# Tracing side-chain replacements in an antibody Fv against a ThiS family protein

The target was a ThiS family protein from Hydrocarboniphaga: MESMNTITIRFWGITARLAGAEQRVLQLSAGARVADAVEHLRLDATLSGELPRCAYAVGDDMVGLDHPLADGDELSVLPPVSGG

The starting Fv, with each chain numbered sequentially: VH: EVQLQESGPSLVKPSQTLSLTCSVTGDSISNMFHSWIRKFPGNKLEYMGYILYIGITYYHPSLKSRISITRDTSKNQHYLQLSSVTTEDTATYYCANDRGLYWGEGTLVTVSA VL: DIVLTQSPATLSVTPGDSVSLSCRASQSIGEVLHWYQQKSHESPRLLIKYIKDLESGIPSRFSGSGSGTDFTLSINSVETEDFGMYFCQQYYTALDTFGGGTKLEIK

All structures and binding effects described here were predicted by computation, and none was measured.

## Trial 1

The first replacement was heavy G55R, in CDR-H2 of the starting design, which could not be placed reliably on the target. It was predicted to be beneficial, and the variant became the running best. The arginine made no consistent target contact, so contacts did not explain the gain.

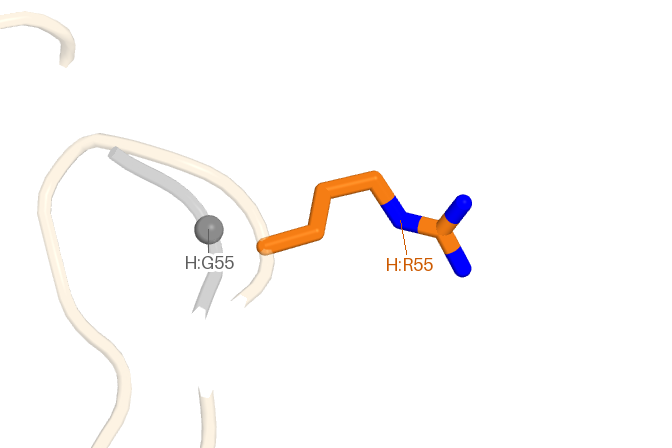
Heavy G55R, with no target residue near enough to draw; close-ups show old side chains in gray, new ones in orange and target residues in blue. The close-ups each come from a single predicted structure, whose polar contacts are dashed; the text follows the consensus of the predictions, so the two can differ.

## Trial 2

Heavy Y58K replaced a CDR-H2 tyrosine that rested against target M62. The modelled interface deteriorated, and the tyrosine stayed. The variant had no well-defined binding position, possibly because a flexible, charged lysine made a poorer partner for methionine than a flat ring did.

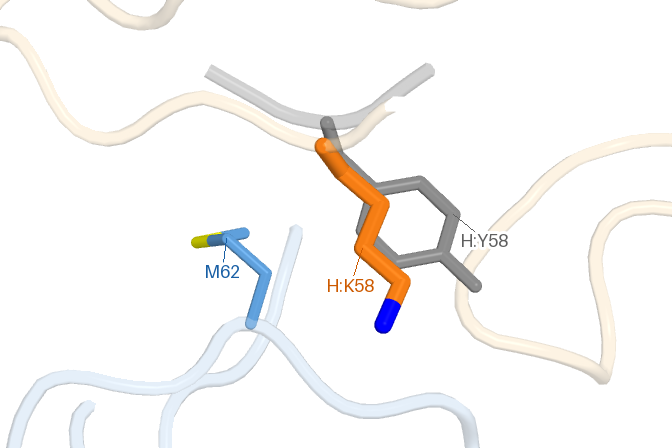
Heavy Y58K beside target M62.

## Trial 3

Heavy F33Y/heavy R99P/light T93S altered three loops. Heavy F33, in CDR-H1, lay against target A55, P79 and P80 and shared a backbone hydrogen bond with P80. Heavy R99, in CDR-H3, contacted target R53 and hydrogen-bonded to the backbone of target C54. Light T93, in CDR-L3, grazed target G64 and D66.

The combination was predicted to be strongly deleterious and was dropped. No reliable pose emerged. Proline removes arginine's hydrogen-bond donors and constrains the backbone, but its effect could not be separated from the others.

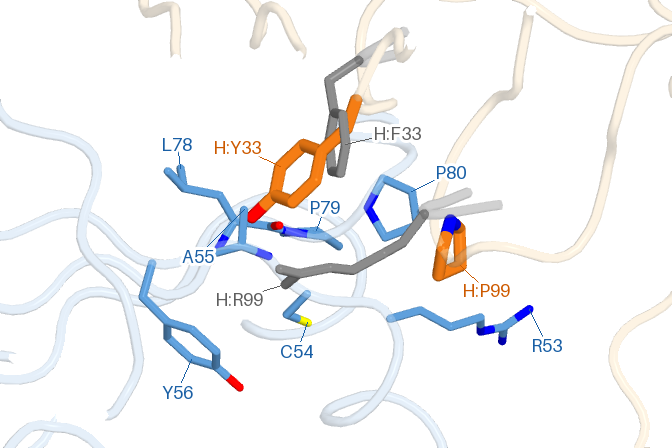
Heavy F33Y/R99P, laid onto the earlier pose, near target R53, C54, A55, P79 and P80.

## Trial 4

Heavy L52F/light A94N changed a CDR-H2 leucine touching target M62 and L78 and a CDR-L3 alanine touching target V63. The modelled interface deteriorated sharply, leaving the running best unchanged. The variant could not be positioned with confidence. Extra bulk at one hydrophobic contact, a polar amide at the other, or both may have been responsible.

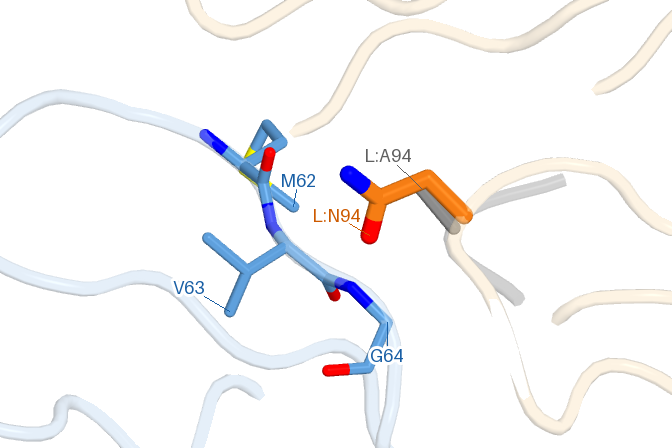
Light A94N, laid onto the earlier pose, near target M62, V63 and G64.

## Trial 5

Heavy I56F/light V32Y put aromatic rings in place of a CDR-H2 isoleucine contacting target M62 and a CDR-L1 valine contacting target L65. The modelled interface improved greatly, and both replacements entered the running best.

Heavy F56 spread across target W12, A57, D60, M62 and L78, while light Y32 remained on target L65. The pose shifted, bringing heavy Y53 against target W12, light E31 against target P52 and light Y50 against target R53. Hydrogen bonds from heavy N31 to target S82 and from heavy F33 to target P80 were lost. The phenyl ring plausibly covered a mostly hydrophobic patch more fully than isoleucine had, although neither replacement was tested alone.

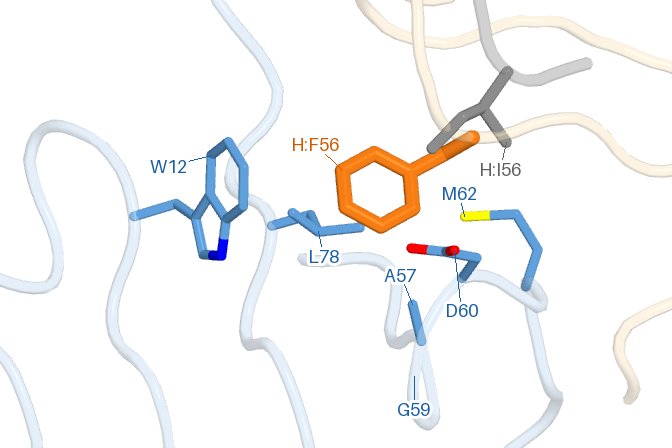
Heavy I56F among target W12, A57, D60, M62 and L78.

## Trial 6

Heavy N31G/light Y32N removed a CDR-H1 side chain that met target V81 and the CDR-L1 ring that met target L65. The pair was predicted to be highly deleterious and was not kept. No dependable pose remained. Both replacements reduced the surface available for packing, and either might have mattered.

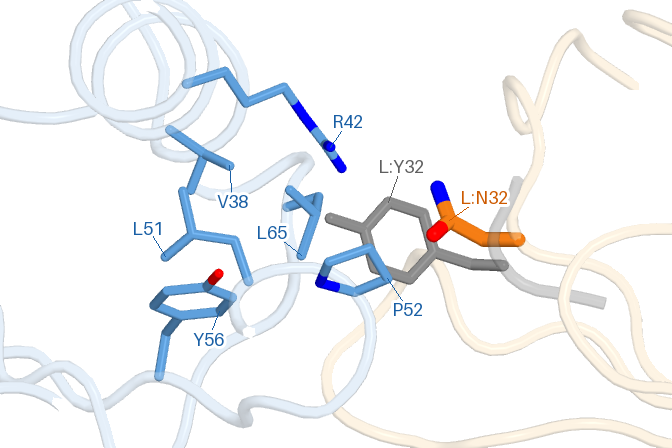
Light Y32N, laid onto the earlier pose, near target V38, R42, P52 and L65.

## Trial 7

Heavy I29V/M32G/T57K involved residues with little direct contact. In CDR-H1, I29 had no persistent target partner and M32 brushed target V81 and G83; in CDR-H2, T57 skimmed target M62. The set was predicted to be beneficial, and all three were carried forward.

Heavy G32 formed a backbone-to-backbone hydrogen bond with target P80, whereas heavy V29 and K57 stayed as peripheral as their predecessors. Heavy F33 gained packing with target P80, and heavy Y53 with target S82. Heavy N31 lost its packing with target V81, as did light T93 with target D66. Glycine's flexibility may have let the loop present its backbone to the target, but this trial did not isolate that replacement.

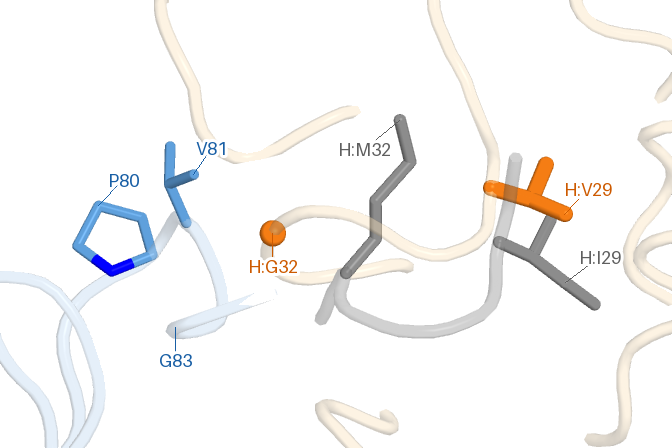
Heavy I29V/M32G with target P80, V81 and G83.

## Trial 8

Heavy L52F, now alone, enlarged the CDR-H2 leucine that sat against target L78. The modelled interface deteriorated severely, so leucine was retained. The phenylalanine reached target L78 and P79, and heavy F33 picked up target M62, but heavy Y53 lost target S82. The ring probably disturbed a close fit among neighbouring side chains, a cost that its added reach did not repay.

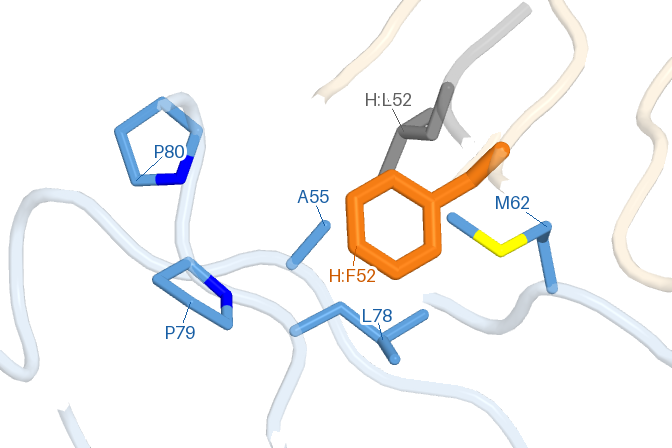
Heavy L52F near target M62, L78 and P79.

## Trial 9

Heavy Y58H offered a smaller ring in place of the CDR-H2 tyrosine on target M62. This was predicted to be neutral, and the running best kept tyrosine. Histidine preserved the methionine contact. Together with the lysine result in trial 2, this suggested that a flat ring mattered more here than the tyrosine hydroxyl.

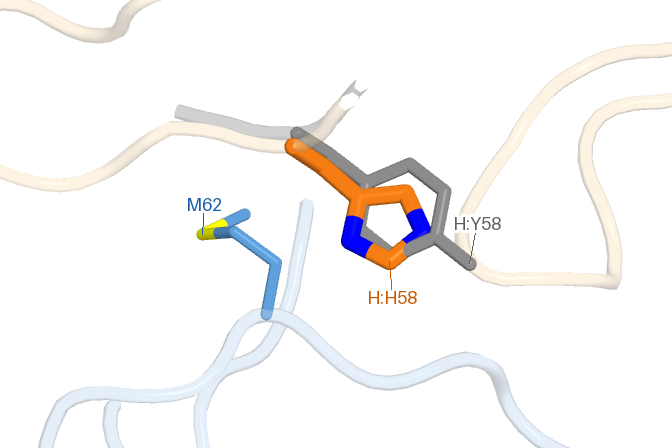
Heavy Y58H beside target M62.

## Trial 10

Next came heavy F33Y/light K52T/light A94N. Heavy F33 contacted target A55 and P80, light A94 contacted target V63, and light K52, in CDR-L2, had no lasting contact. The trio was predicted to be strongly deleterious and was discarded.

Heavy Y33 only grazed target A55, M62, P79 and P80. Light N94 left target V63 for glancing contacts with M62 and G64, and light T52 remained unengaged. Polar groups at two nonpolar contacts likely loosened the fit, though their separate shares were unknown.

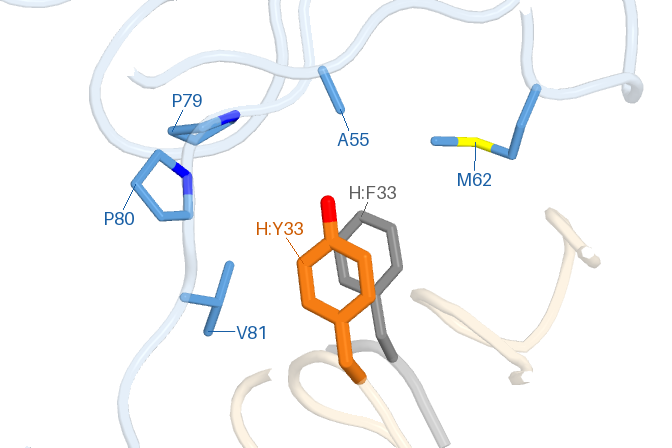
Heavy F33Y, with the old binder laid onto the new pose, near target A55, M62, P79 and P80.

## Trial 11

Heavy F33Y/heavy L52F/light A94N changed the phenylalanine on target A55 and P80, the leucine on target L78 and the alanine on target V63. The modelled interface deteriorated greatly, and none was adopted. The Fv had no convincing placement. Heavy L52F had already been costly alone, and the accompanying replacements did not rescue it.

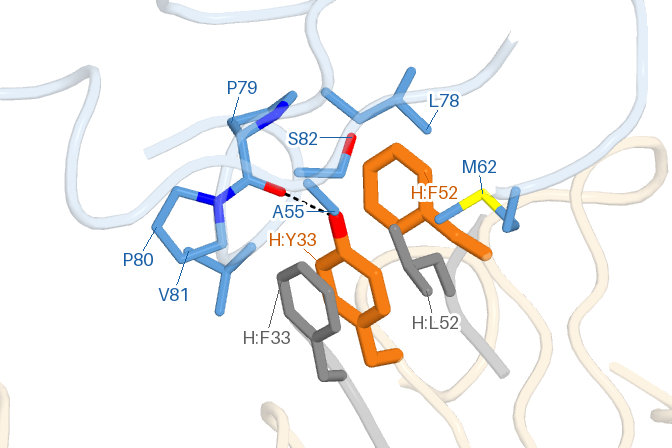
Heavy F33Y/L52F near target A55, M62, L78, P79 and P80.

## Trial 12

Light D53E lengthened a CDR-L2 aspartate that had no regular target contact. The modelled interface fared about the same, and the replacement was not carried forward. Glutamate likewise found no partner, although heavy Y53 lost its packing with target L78. Keeping the same charge outside the contact surface presumably changed little.

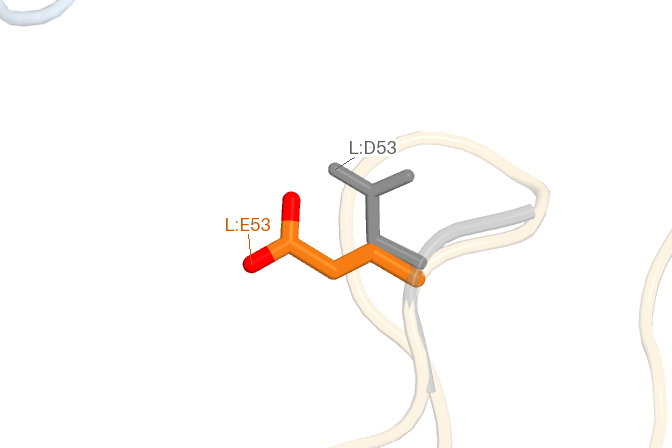
Light D53E, with no target residue near enough to draw.

## Trial 13

Heavy F33Y, by itself, added a hydroxyl to the CDR-H1 ring lying against target A55 and P80. It was predicted to be strongly deleterious, and phenylalanine stayed. Tyrosine touched the same residues, so the contacts offered no explanation. One possibility was that the hydroxyl had to shed water in a nonpolar site without gaining a hydrogen bond. This replacement could therefore have accounted for trials 3 and 10, leaving the effects of its companions uncertain.

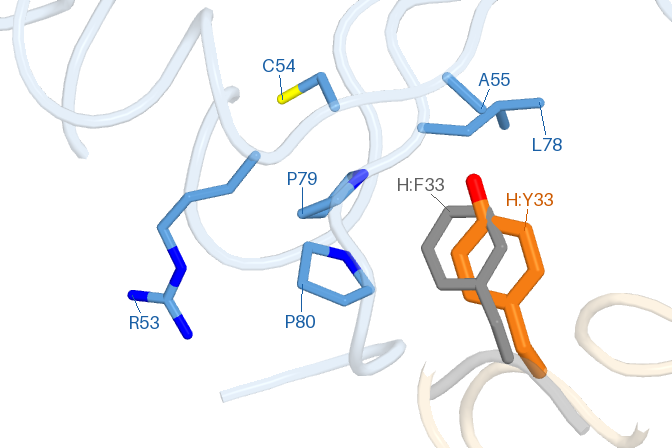
Heavy F33Y near target A55, L78, P79 and P80.

## Trial 14

Light Y92L replaced a CDR-L3 tyrosine that leaned on target L65 and D66 and shared a backbone hydrogen bond with L65. The modelled interface deteriorated sharply, and the running best stood.

Leucine kept those interactions and added a backbone hydrogen bond with target D66, but neighbouring light Y91 lost its hydrogen bond to the backbone of target P52. The shape of tyrosine may have helped hold the loop where both binder residues could engage.

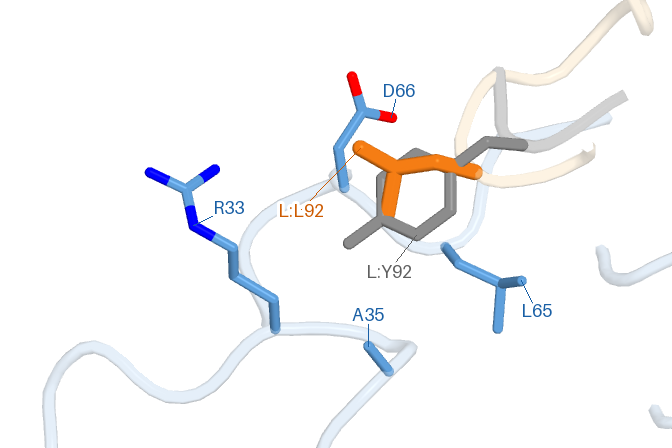
Light Y92L near target R33, A35, L65 and D66.

## Trial 15

Heavy F33Y/L52F/Y58H altered the phenylalanine against target A55 and P80, the leucine against target L78 and the tyrosine against target M62. Together they were predicted to be highly deleterious and were set aside.

Heavy Y33 met target A55 and M62, heavy F52 met target M62, L78 and P79, and heavy H58 scarcely reached target M62. Heavy D98 gained target V81, but heavy G32 lost its hydrogen bond to target P80, and heavy Y53 lost target L78 and S82. The two enlarged residues, each unfavorable alone, probably displaced their neighbours.

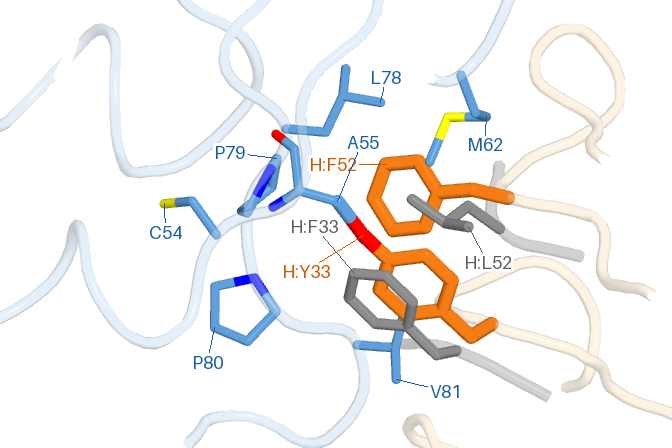
Heavy F33Y/L52F among target A55, M62, L78, P79, P80 and V81.

## Trial 16

Heavy L52I/light Y91V reshaped the leucine on target L78 and replaced the CDR-L3 tyrosine that hydrogen-bonded to the backbone of target P52. The modelled interface deteriorated severely, and neither replacement was kept.

Heavy I52 contacted target M62 and L78, while light V91 merely brushed target L65. The hydrogen bond from heavy G32 to target P80 disappeared, as did packing between heavy Y53 and target S82. The missing tyrosine hydrogen bond or isoleucine's different branching could have been responsible.

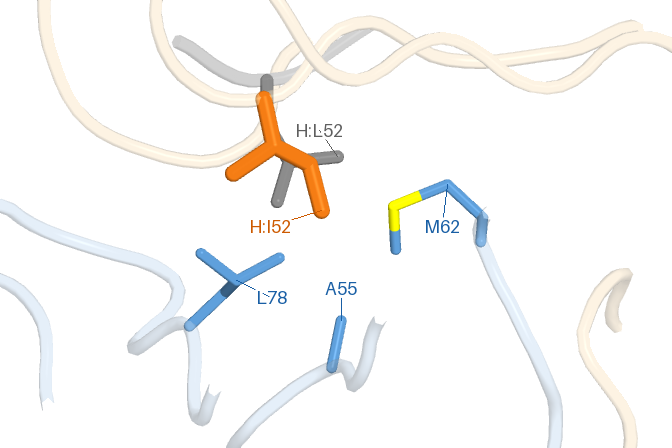
Heavy L52I near target A55, M62 and L78.

## Trial 17

Heavy F33Y/heavy Y53F/light A94F added one hydroxyl, removed another and enlarged an alanine. Heavy F33 touched target A55 and P80, and light A94 touched target V63. Heavy Y53, in CDR-H2, lay along target L78, V81 and S82 and hydrogen-bonded to the backbone of target P79.

The combination was predicted to be strongly deleterious and was dropped. It yielded no trustworthy pose. Losing the heavy Y53 hydroxyl or crowding target V63 might have contributed, but heavy F33Y alone had already caused a large decline.

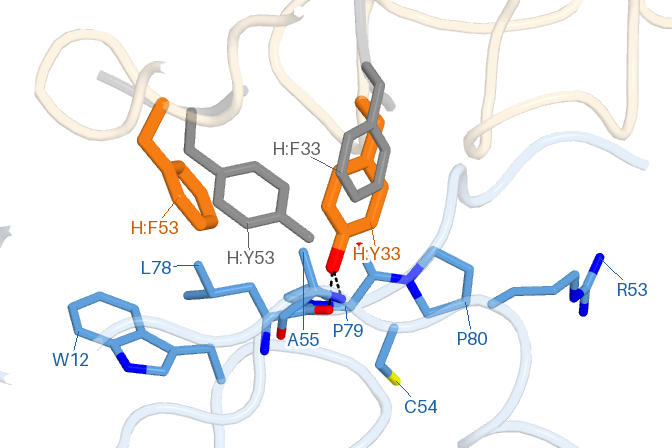
Heavy F33Y/Y53F near target W12, A55, L78, P79 and P80.

## Trial 18

Light Y92W enlarged the CDR-L3 tyrosine that contacted target L65 and D66 and formed a backbone hydrogen bond with L65. The modelled interface deteriorated greatly, so tyrosine remained. Tryptophan preserved these interactions and also reached target A35, leaving the decline unexplained by contacts. Since leucine had also fared poorly, the site may have favored tyrosine's particular size or its hydroxyl.

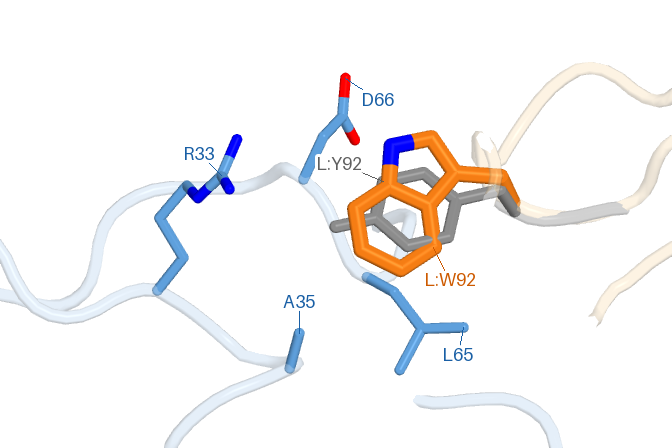
Light Y92W near target R33, A35, L65 and D66.

## The overall best and what the target favored

The overall best came from trial 7 and carried heavy I29V/M32G/G55R/I56F/T57K with light V32Y. Its modelled interface was confidently placed and greatly improved over the start.

Its sequence was: VH: EVQLQESGPSLVKPSQTLSLTCSVTGDSVSNGFHSWIRKFPGNKLEYMGYILYIRFKYYHPSLKSRISITRDTSKNQHYLQLSSVTTEDTATYYCANDRGLYWGEGTLVTVSA VL: DIVLTQSPATLSVTPGDSVSLSCRASQSIGEYLHWYQQKSHESPRLLIKYIKDLESGIPSRFSGSGSGTDFTLSINSVETEDFGMYFCQQYYTALDTFGGGTKLEIK

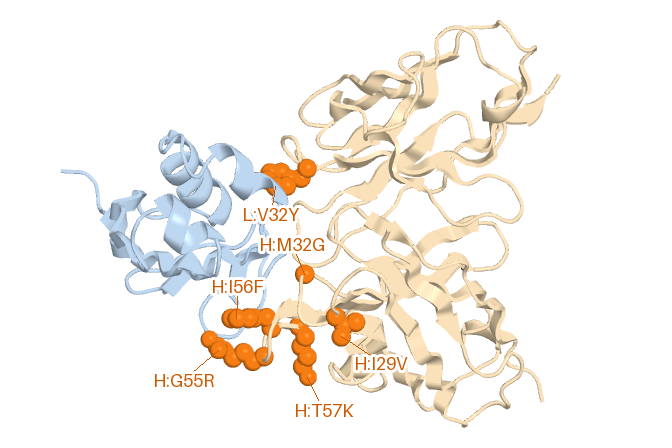
The whole final complex, with the target pale blue, the binder pale orange and side chains that differ from the start as orange spheres.

The predictions favored aromatic cover over the target's hydrophobic surface: heavy F56 across target W12, A57, M62 and L78, heavy Y50 and Y58 on target M62, and light Y32 on target L65. Histidine served about equally well at heavy 58. Light Y50 covered target P52, and the small light A94 met target V63, although alternatives to that alanine were tried only in combinations.

The favored design also hydrogen-bonded to the target's backbone, through heavy G32 to target P80, heavy Y53 to target P79, light Y91 to target P52 and light Y92 to target L65. Salt bridges joined light E31 to target R42 and heavy R55 to target D60. That arginine, initially without a partner, also lay against target W12.

The clearest predicted preferences came from single replacements: phenylalanine rather than tyrosine at heavy 33, leucine rather than phenylalanine at heavy 52, a ring rather than lysine at heavy 58, and tyrosine rather than leucine or tryptophan at light 92. At these positions, the predictions favored preserving shape and avoiding added bulk or charge, even when a larger side chain reached more of the target.